Changing a nanobody against a bacterial PIN domain-containing protein

The target is a bacterial PIN domain-containing protein, or one domain of it: MNNFPNYVLDTNIFVSALLFKNSQPRQALDKARHQGNILMSQAIWQEIIQVLARPKFEKYVTAIERDLFLGWLAESVNFIEISKTIVACRDAKDDKFLELAVNGDAELIVSGDEDLLILNPFQEIAIVTVRQFLEME

The starting binder is a nanobody of 117 residues: EVQLVESGGGLVQPGGSLRLSCAASGGTISNDVMGWFRQAPGKEREFVAAIRVDLSYAAYADSVKGRFTISADNSKNTAYLQMNSLKPEDTAVYYCAKISFGSNYDWGQGTLVTVSS

Predicted complex (target, then binder):
Amino acid sequence: MNNFPNYVLDTNIFVSALLFKNSQPRQALDKARHQGNILMSQAIWQEIIQVLARPKFEKYVTAIERDLFLGWLAESVNFIEISKTIVACRDAKDDKFLELAVNGDAELIVSGDEDLLILNPFQEIAIVTVRQFLEME
Amino acid sequence: EVQLVESGGGLVQPGGSLRLSCAASGGTISNDVMGWFRQAPGKEREFVAAIRVDLSYAAYADSVKGRFTISADNSKNTAYLQMNSLKPEDTAVYYCAKISFGSNYDWGQGTLVTVSS
Repeated sequence: MNNFPNYVLDTNIFVSALLFKNSQPRQALDKARHQGNILMSQAIWQEIIQVLARPKFEKYVTAIERDLFLGWLAESVNFIEISKTIVACRDAKDDKFLELAVNGDAELIVSGDEDLLILNPFQEIAIVTVRQFLEME
Repeated sequence: EVQLVESGGGLVQPGGSLRLSCAASGGTISNDVMGWFRQAPGKEREFVAAIRVDLSYAAYADSVKGRFTISADNSKNTAYLQMNSLKPEDTAVYYCAKISFGSNYDWGQGTLVTVSS
């Protein structure tokens, strides 16, 4: 049916990949981009921007570095319009990852968030940690 | 500690081209942002272009977009700025910068570009 897997990554994977170039989150971002399509929604995109705008990151990331990463990321992801809502997570803010995965027909969600991981599998969508994702063939 | 040495500046007529080089020593550029900035007499230093070397992704100031190209060659540990269609307004001292996480800038000493009609 589909020859290209669709992946959802949680917000912290993107933020950590920017900050730590030799980290497992960066390796996961690179693997997902190389092997399939990284899905994105407007809600998750805005969350990434809001997290990176926090003052505590000014000491770690210059505006130039952030803008280059965001520009690259916007060209590297597939934006999906959300039409089906999902209410399933203990923390409602995490529902957006399930919404993206369902609306985008994702094969899996990569996250370290226990509130998402306890729902594995969600509607036949696997929810795995970064380490588990990196260990997949 | 990284040391950066710019070269390739000089006098050129409007419409001409120059290629600036920024050779790095004492550290690699492969994991960093390399940038070019310029400072005209009596003005503040301004951004020209930057490349995130690990992503091969570049951004440009609006005033140079389409005319200048930044690139990097990891095997030579060198960043480049190709400047085409030069205008008198491009006259400035051009500085190379290596921008490391932690908001650390390493600067070169600058190379003068003069575009004279």

The site centers on the target's helical residues Ile64, Glu65, Leu68, Phe69, Gly71, Trp72 and Glu75. It also takes in the stretch from Glu58 to Thr62 and an earlier segment bearing Phe20 and the positively charged Lys21 and Arg26. The nanobody meets it with all three binding loops, CDR1 to CDR3, and part of its framework. Numbering runs sequentially along each chain and follows no antibody scheme.

All structures and binding effects here are computed predictions, not measurements. Each trial makes one change to the working design, the best nanobody so far.

The p.Asp32Leu variant is set against the starting design, and its predicted binding is inferior. In CDR1, Asp32 only grazes the target's Lys21, and the leucine variant cannot be placed with confidence. Losing a negative charge near that lysine may be the cost. Asp32 stays.

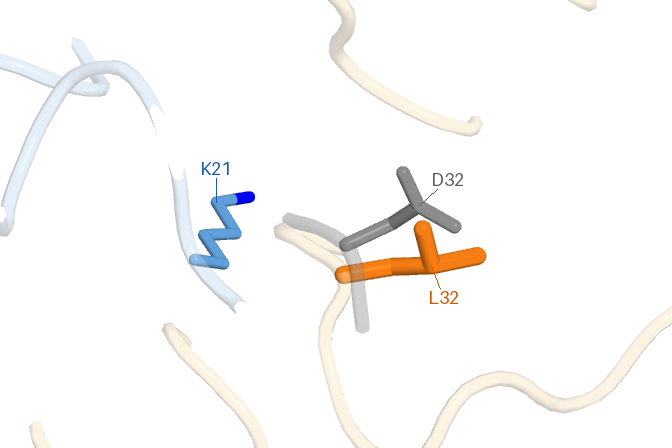
The p.Asp32Leu change beside target Lys21, with the old side chain gray, the new one orange and the target's residues blue. Each close-up shows one of several predicted models, with close polar atoms joined by dashes; the description keeps to bonds found in a majority of the models.

Under p.Leu55Val, the interface is predicted to become weaker. Leu55 in CDR2 rests against the target's Trp72. No reliable pose emerges with valine, which is also hydrophobic but shorter, and may not reach the ring as well. Leucine is kept.

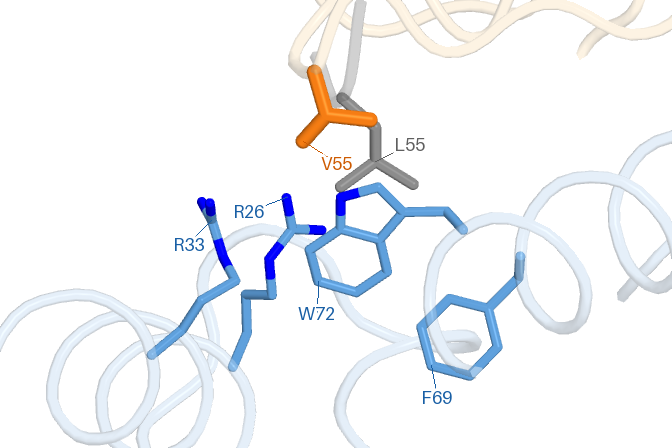
The p.Leu55Val change with target Arg26, Arg33, Phe69 and Trp72.

Consider p.Tyr57Thr, which greatly worsens modelled binding. Tyr57 in CDR2 lies across the target's Leu68, Gly71, Trp72 and Glu75, and hydrogen-bonds to that glutamate. The variant's contacts are uncertain, but threonine, despite its hydroxyl, seems too small to cover this surface. The change is dropped.

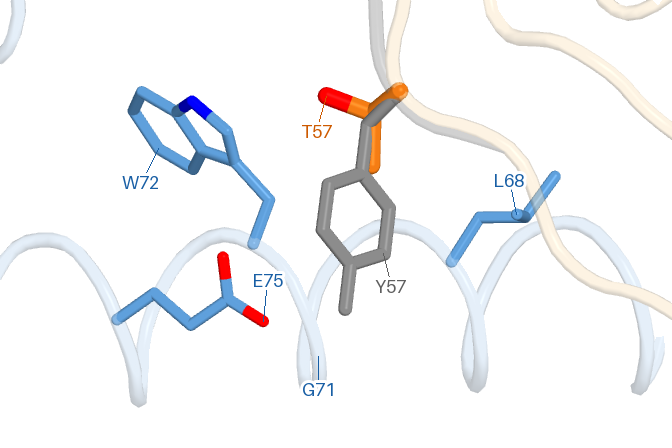
The p.Tyr57Thr variant laid onto the earlier design's pose, with target Leu68, Gly71, Trp72 and Glu75.

Think of p.Asn31Asp as a predicted upgrade to binding. The backbone of Asn31 in CDR1 hydrogen-bonds to the target's Lys21, whereas Asp31 hardly meets that residue in this model. Direct contacts therefore do not explain the gain, though attraction between opposite charges, which acts across a gap, might. Asp31 joins the working design.

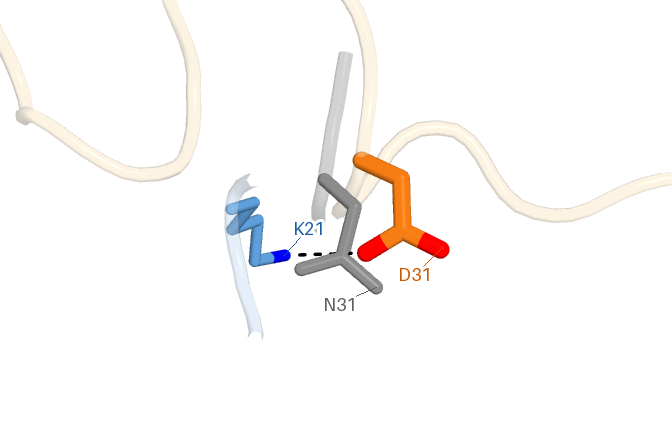
The p.Asn31Asp change beside target Lys21.

Set against this new working design, the p.Asp31Gln variant is computed to bind less well. Gln31 restores the backbone hydrogen bond to the target's Lys21 but gives up the negative charge. Both neutral amides trail aspartate, which suggests that charge matters more here than that bond. Asp31 remains.

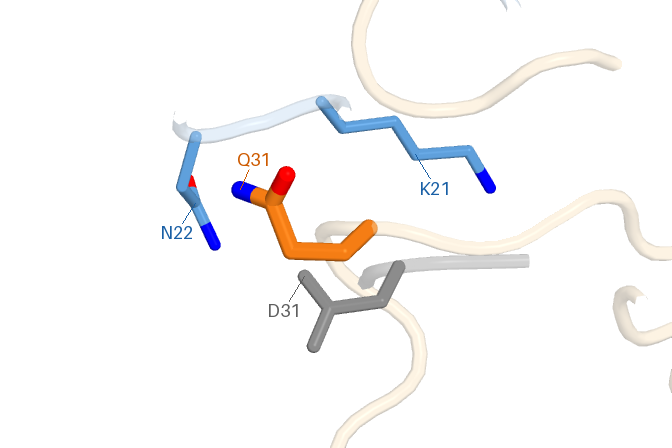
The p.Asp31Gln change with target Lys21 and Asn22.

Under p.Arg52Gln, the modelled interface becomes neither clearly stronger nor weaker. Arg52 in CDR2 touches the target's Leu68 but sits close to its Arg26, a like charge. Glutamine keeps the contact and removes the repulsion, yet its shorter, polar side chain may offer too little hydrophobic surface for a net gain. The working design keeps arginine.

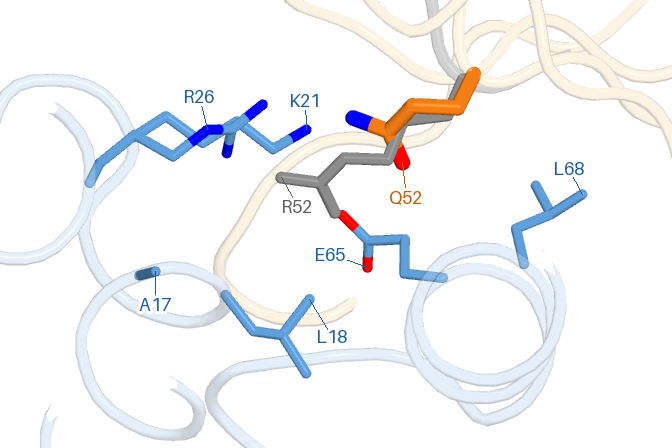
The p.Arg52Gln change with target Lys21, Arg26, Glu65 and Leu68.

Consider p.Tyr57Glu, which sharply reduces predicted binding. In the working design, Tyr57 keeps its broad packing and hydrogen-bonds to both the target's Glu75 and the backbone of its Gly71. Glutamate yields no trustworthy pose. It plausibly suffers from losing the ring and from bringing a negative charge toward target Glu75, and it is not kept.

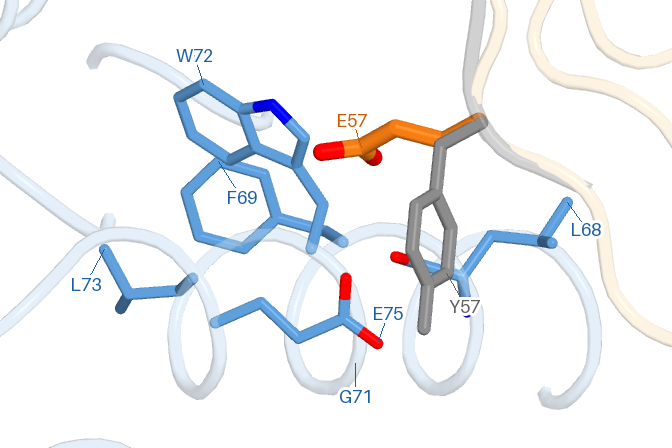
The p.Tyr57Glu variant laid onto the earlier design's pose, with target Leu68, Gly71, Trp72 and Glu75.

Think of p.Leu55His as a large downgrade to computed binding. The binder loses the leucine that leans on target Trp72, and where histidine would settle is unclear. Together with the valine result, this suggests that the position needs both reach and a nonpolar surface. Leu55 stays.

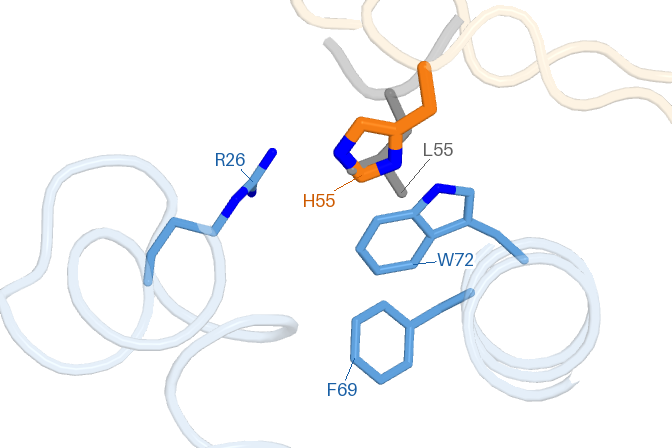
The p.Leu55His change with target Arg26, Phe69 and Trp72.

The p.Tyr105Leu variant is compared with the working design, and its predicted binding is far inferior. Tyr105 in CDR3 sits against the target's Thr62. The variant has no dependable placement, but a branched side chain may be a poor substitute for a flat ring there. Tyrosine is retained.

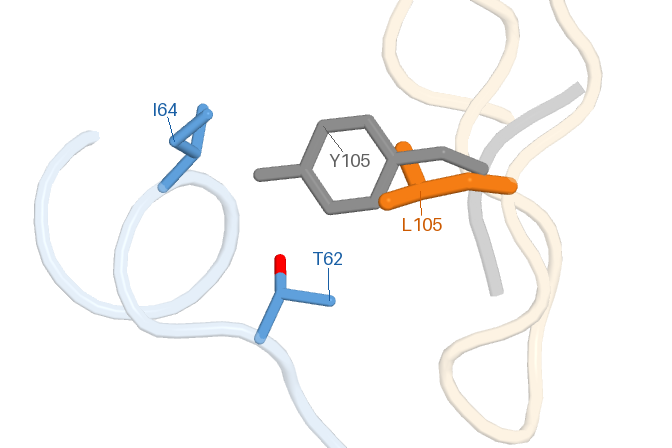
The p.Tyr105Leu change with target Thr62 and Ile64.

Under p.Tyr57Arg, the interface is expected to become much weaker. Arginine could in principle pair with the target's Glu75, but no convincing pose supports that. With small, acidic and basic replacements all faring badly, the likely need is for tyrosine's combination of a ring against the helix and hydrogen bonding. Tyr57 stays.

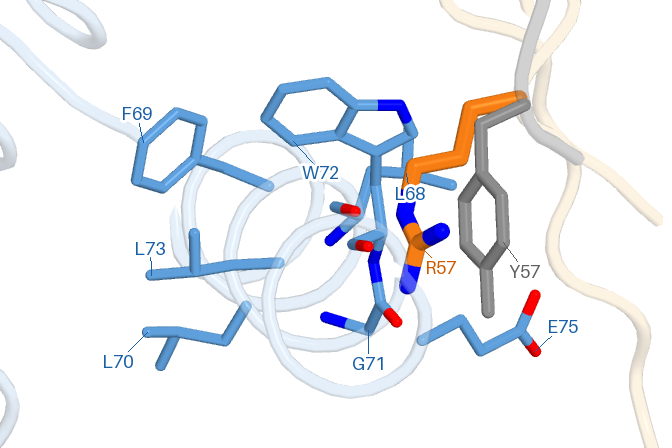
The p.Tyr57Arg variant laid onto the earlier design's pose, with target Leu68, Gly71, Trp72 and Glu75.

Consider p.Ser103Ala, which improves predicted binding. Ser103 in CDR3 hydrogen-bonds to the backbone of the target's Glu58. Alanine has no hydroxyl, and instead its backbone bonds to the backbone of target Tyr60, while the binder's Phe101 gains contact with target Phe20. The smaller side chain may let the loop settle more snugly. Ala103 is carried forward with Asp31.

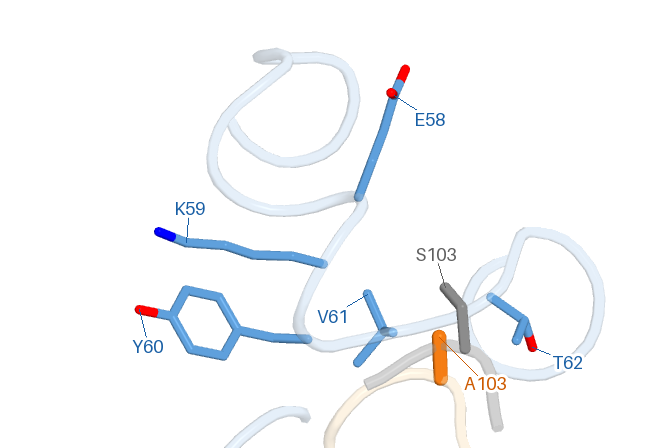
The p.Ser103Ala change with target Glu58, Lys59, Tyr60, Val61 and Thr62.

Think of p.Ala59Trp as a severe downgrade to modelled binding. Ala59 in CDR2 just brushes the target's Leu68, which might suggest room to grow. With tryptophan, however, the complex cannot be modelled confidently, perhaps because the bulky ring crowds the target's helix. Alanine remains.

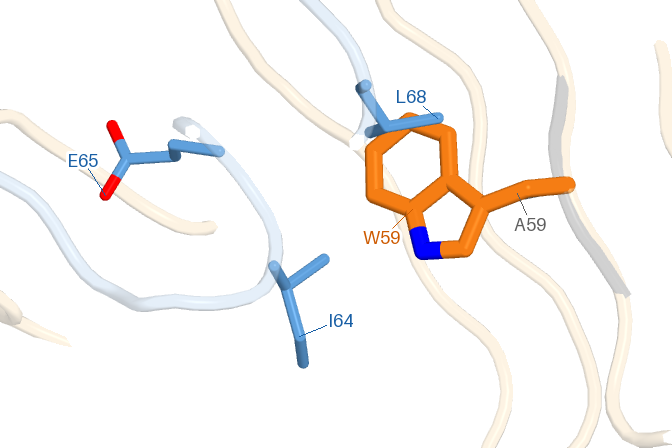
The p.Ala59Trp variant laid onto the earlier design's pose, with target Ile64, Glu65 and Leu68.

The p.Arg52Met variant is set against the working design, and its computed binding is superior. Here the binder's Arg52 touches target Leu68 while lying near the like charges of target Lys21 and Arg26. Neutral, flexible methionine fits against the target's Glu65, Leu68 and Phe69. Since glutamine also removes the charge without benefit, the added packing probably matters. Met52 enters the working design.

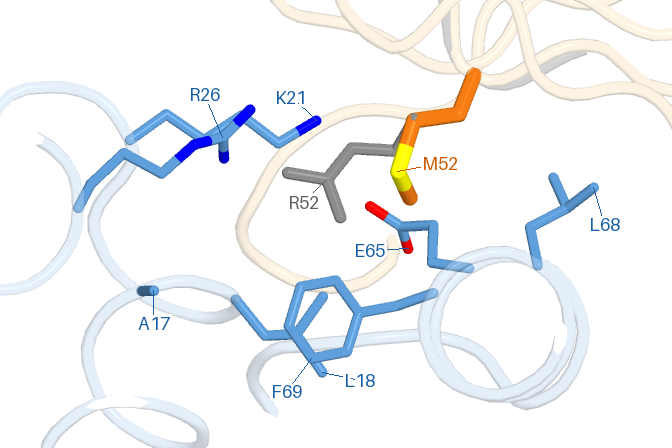
The p.Arg52Met change with target Lys21, Arg26, Glu65, Leu68 and Phe69.

Under p.Tyr105Asn, the predicted interface becomes far weaker. Tyrosine's contact with target Thr62 disappears, and asparagine finds no lasting partner. The binder's Phe101 shifts from target Phe20 to target Val61 and Glu65, its Ala103 loses the bond to target Tyr60, and its Met52 parts from target Glu65. As leucine also does poorly, the ring may help hold CDR3 in position. Tyr105 stays.

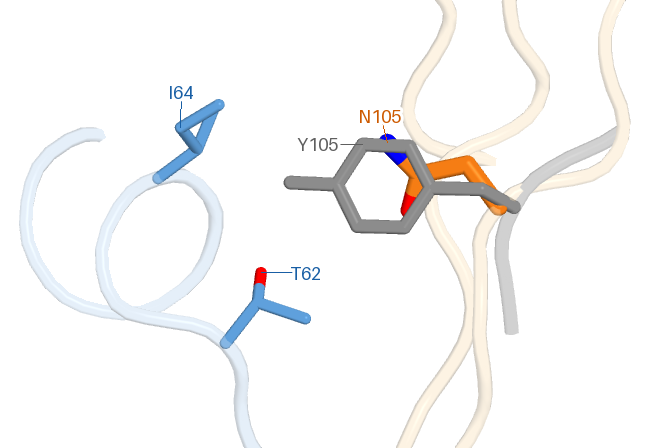
The p.Tyr105Asn change with target Thr62 and Ile64.

Consider p.Val33Ile, which greatly worsens expected binding. Both side chains at this CDR1 position touch the target's Glu65 and Leu68. Elsewhere, the binder's Met52 trades target Glu65 for target Trp72, and its Ile99 loses target Thr62. One extra carbon may be enough to displace neighbors in a tight space. Valine is kept.

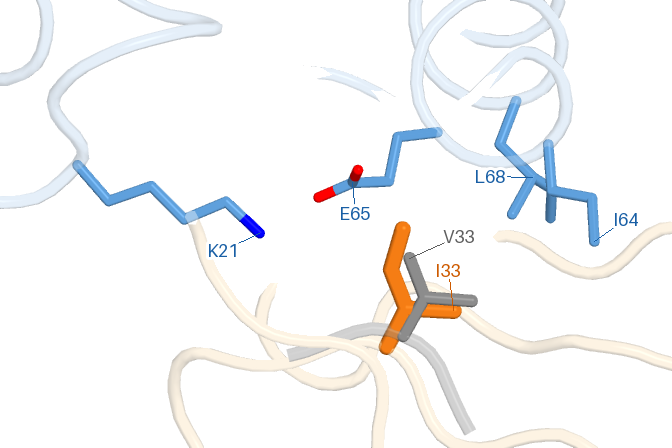
The p.Val33Ile change with target Lys21, Ile64, Glu65 and Leu68.

The best design overall carries p.Asn31Asp, p.Arg52Met and p.Ser103Ala: EVQLVESGGGLVQPGGSLRLSCAASGGTISDDVMGWFRQAPGKEREFVAAIMVDLSYAAYADSVKGRFTISADNSKNTAYLQMNSLKPEDTAVYYCAKISFGANYDWGQGTLVTVSS

Its predicted binding is far better than that of the starting design, and its interface is modelled with confidence. In this complex, the binder's Asp31 does form a backbone hydrogen bond to target Lys21.

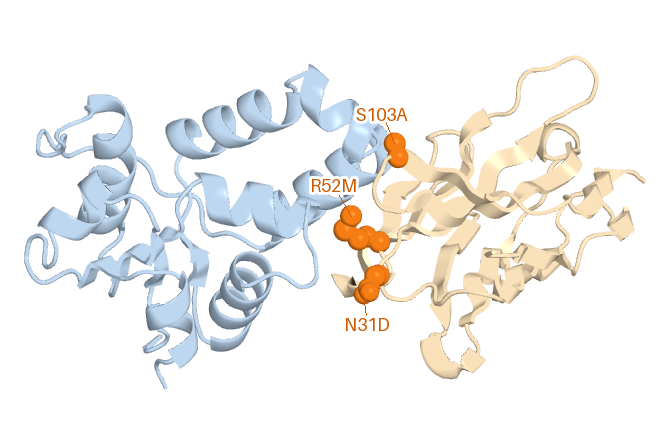
The whole final complex, with the target pale blue, the binder pale orange and the side chains that differ from the start as orange spheres.

The predictions favor a binder that covers the target's helix from Ile64 to Glu75 with closely fitted hydrophobic and aromatic side chains. On the nanobody, that means tyrosine at 57, leucine at 55, methionine at 52 and a compact valine at 33. Its Phe37, Phe47 and Ile99 gather around target Ile64, though no trial tests them.

In CDR3, the predictions favor tyrosine at 105 against target Thr62 and a small alanine at 103. In that arrangement, the binder's Gly102 and Ala103 pair with the backbone of target Tyr60, and its Phe101 meets target Leu19, Phe20 and Tyr60. Near the target's Lys21, acidic residues are preferred at binder positions 31 and 32, while the binder's untested Asp54 forms a salt bridge with target Arg26.

The models argue against replacing either interface tyrosine with the nonaromatic residues tried, shortening the binder's Leu55 or making it polar, removing negative charge from CDR1, and adding bulk at binder positions 33 or 59.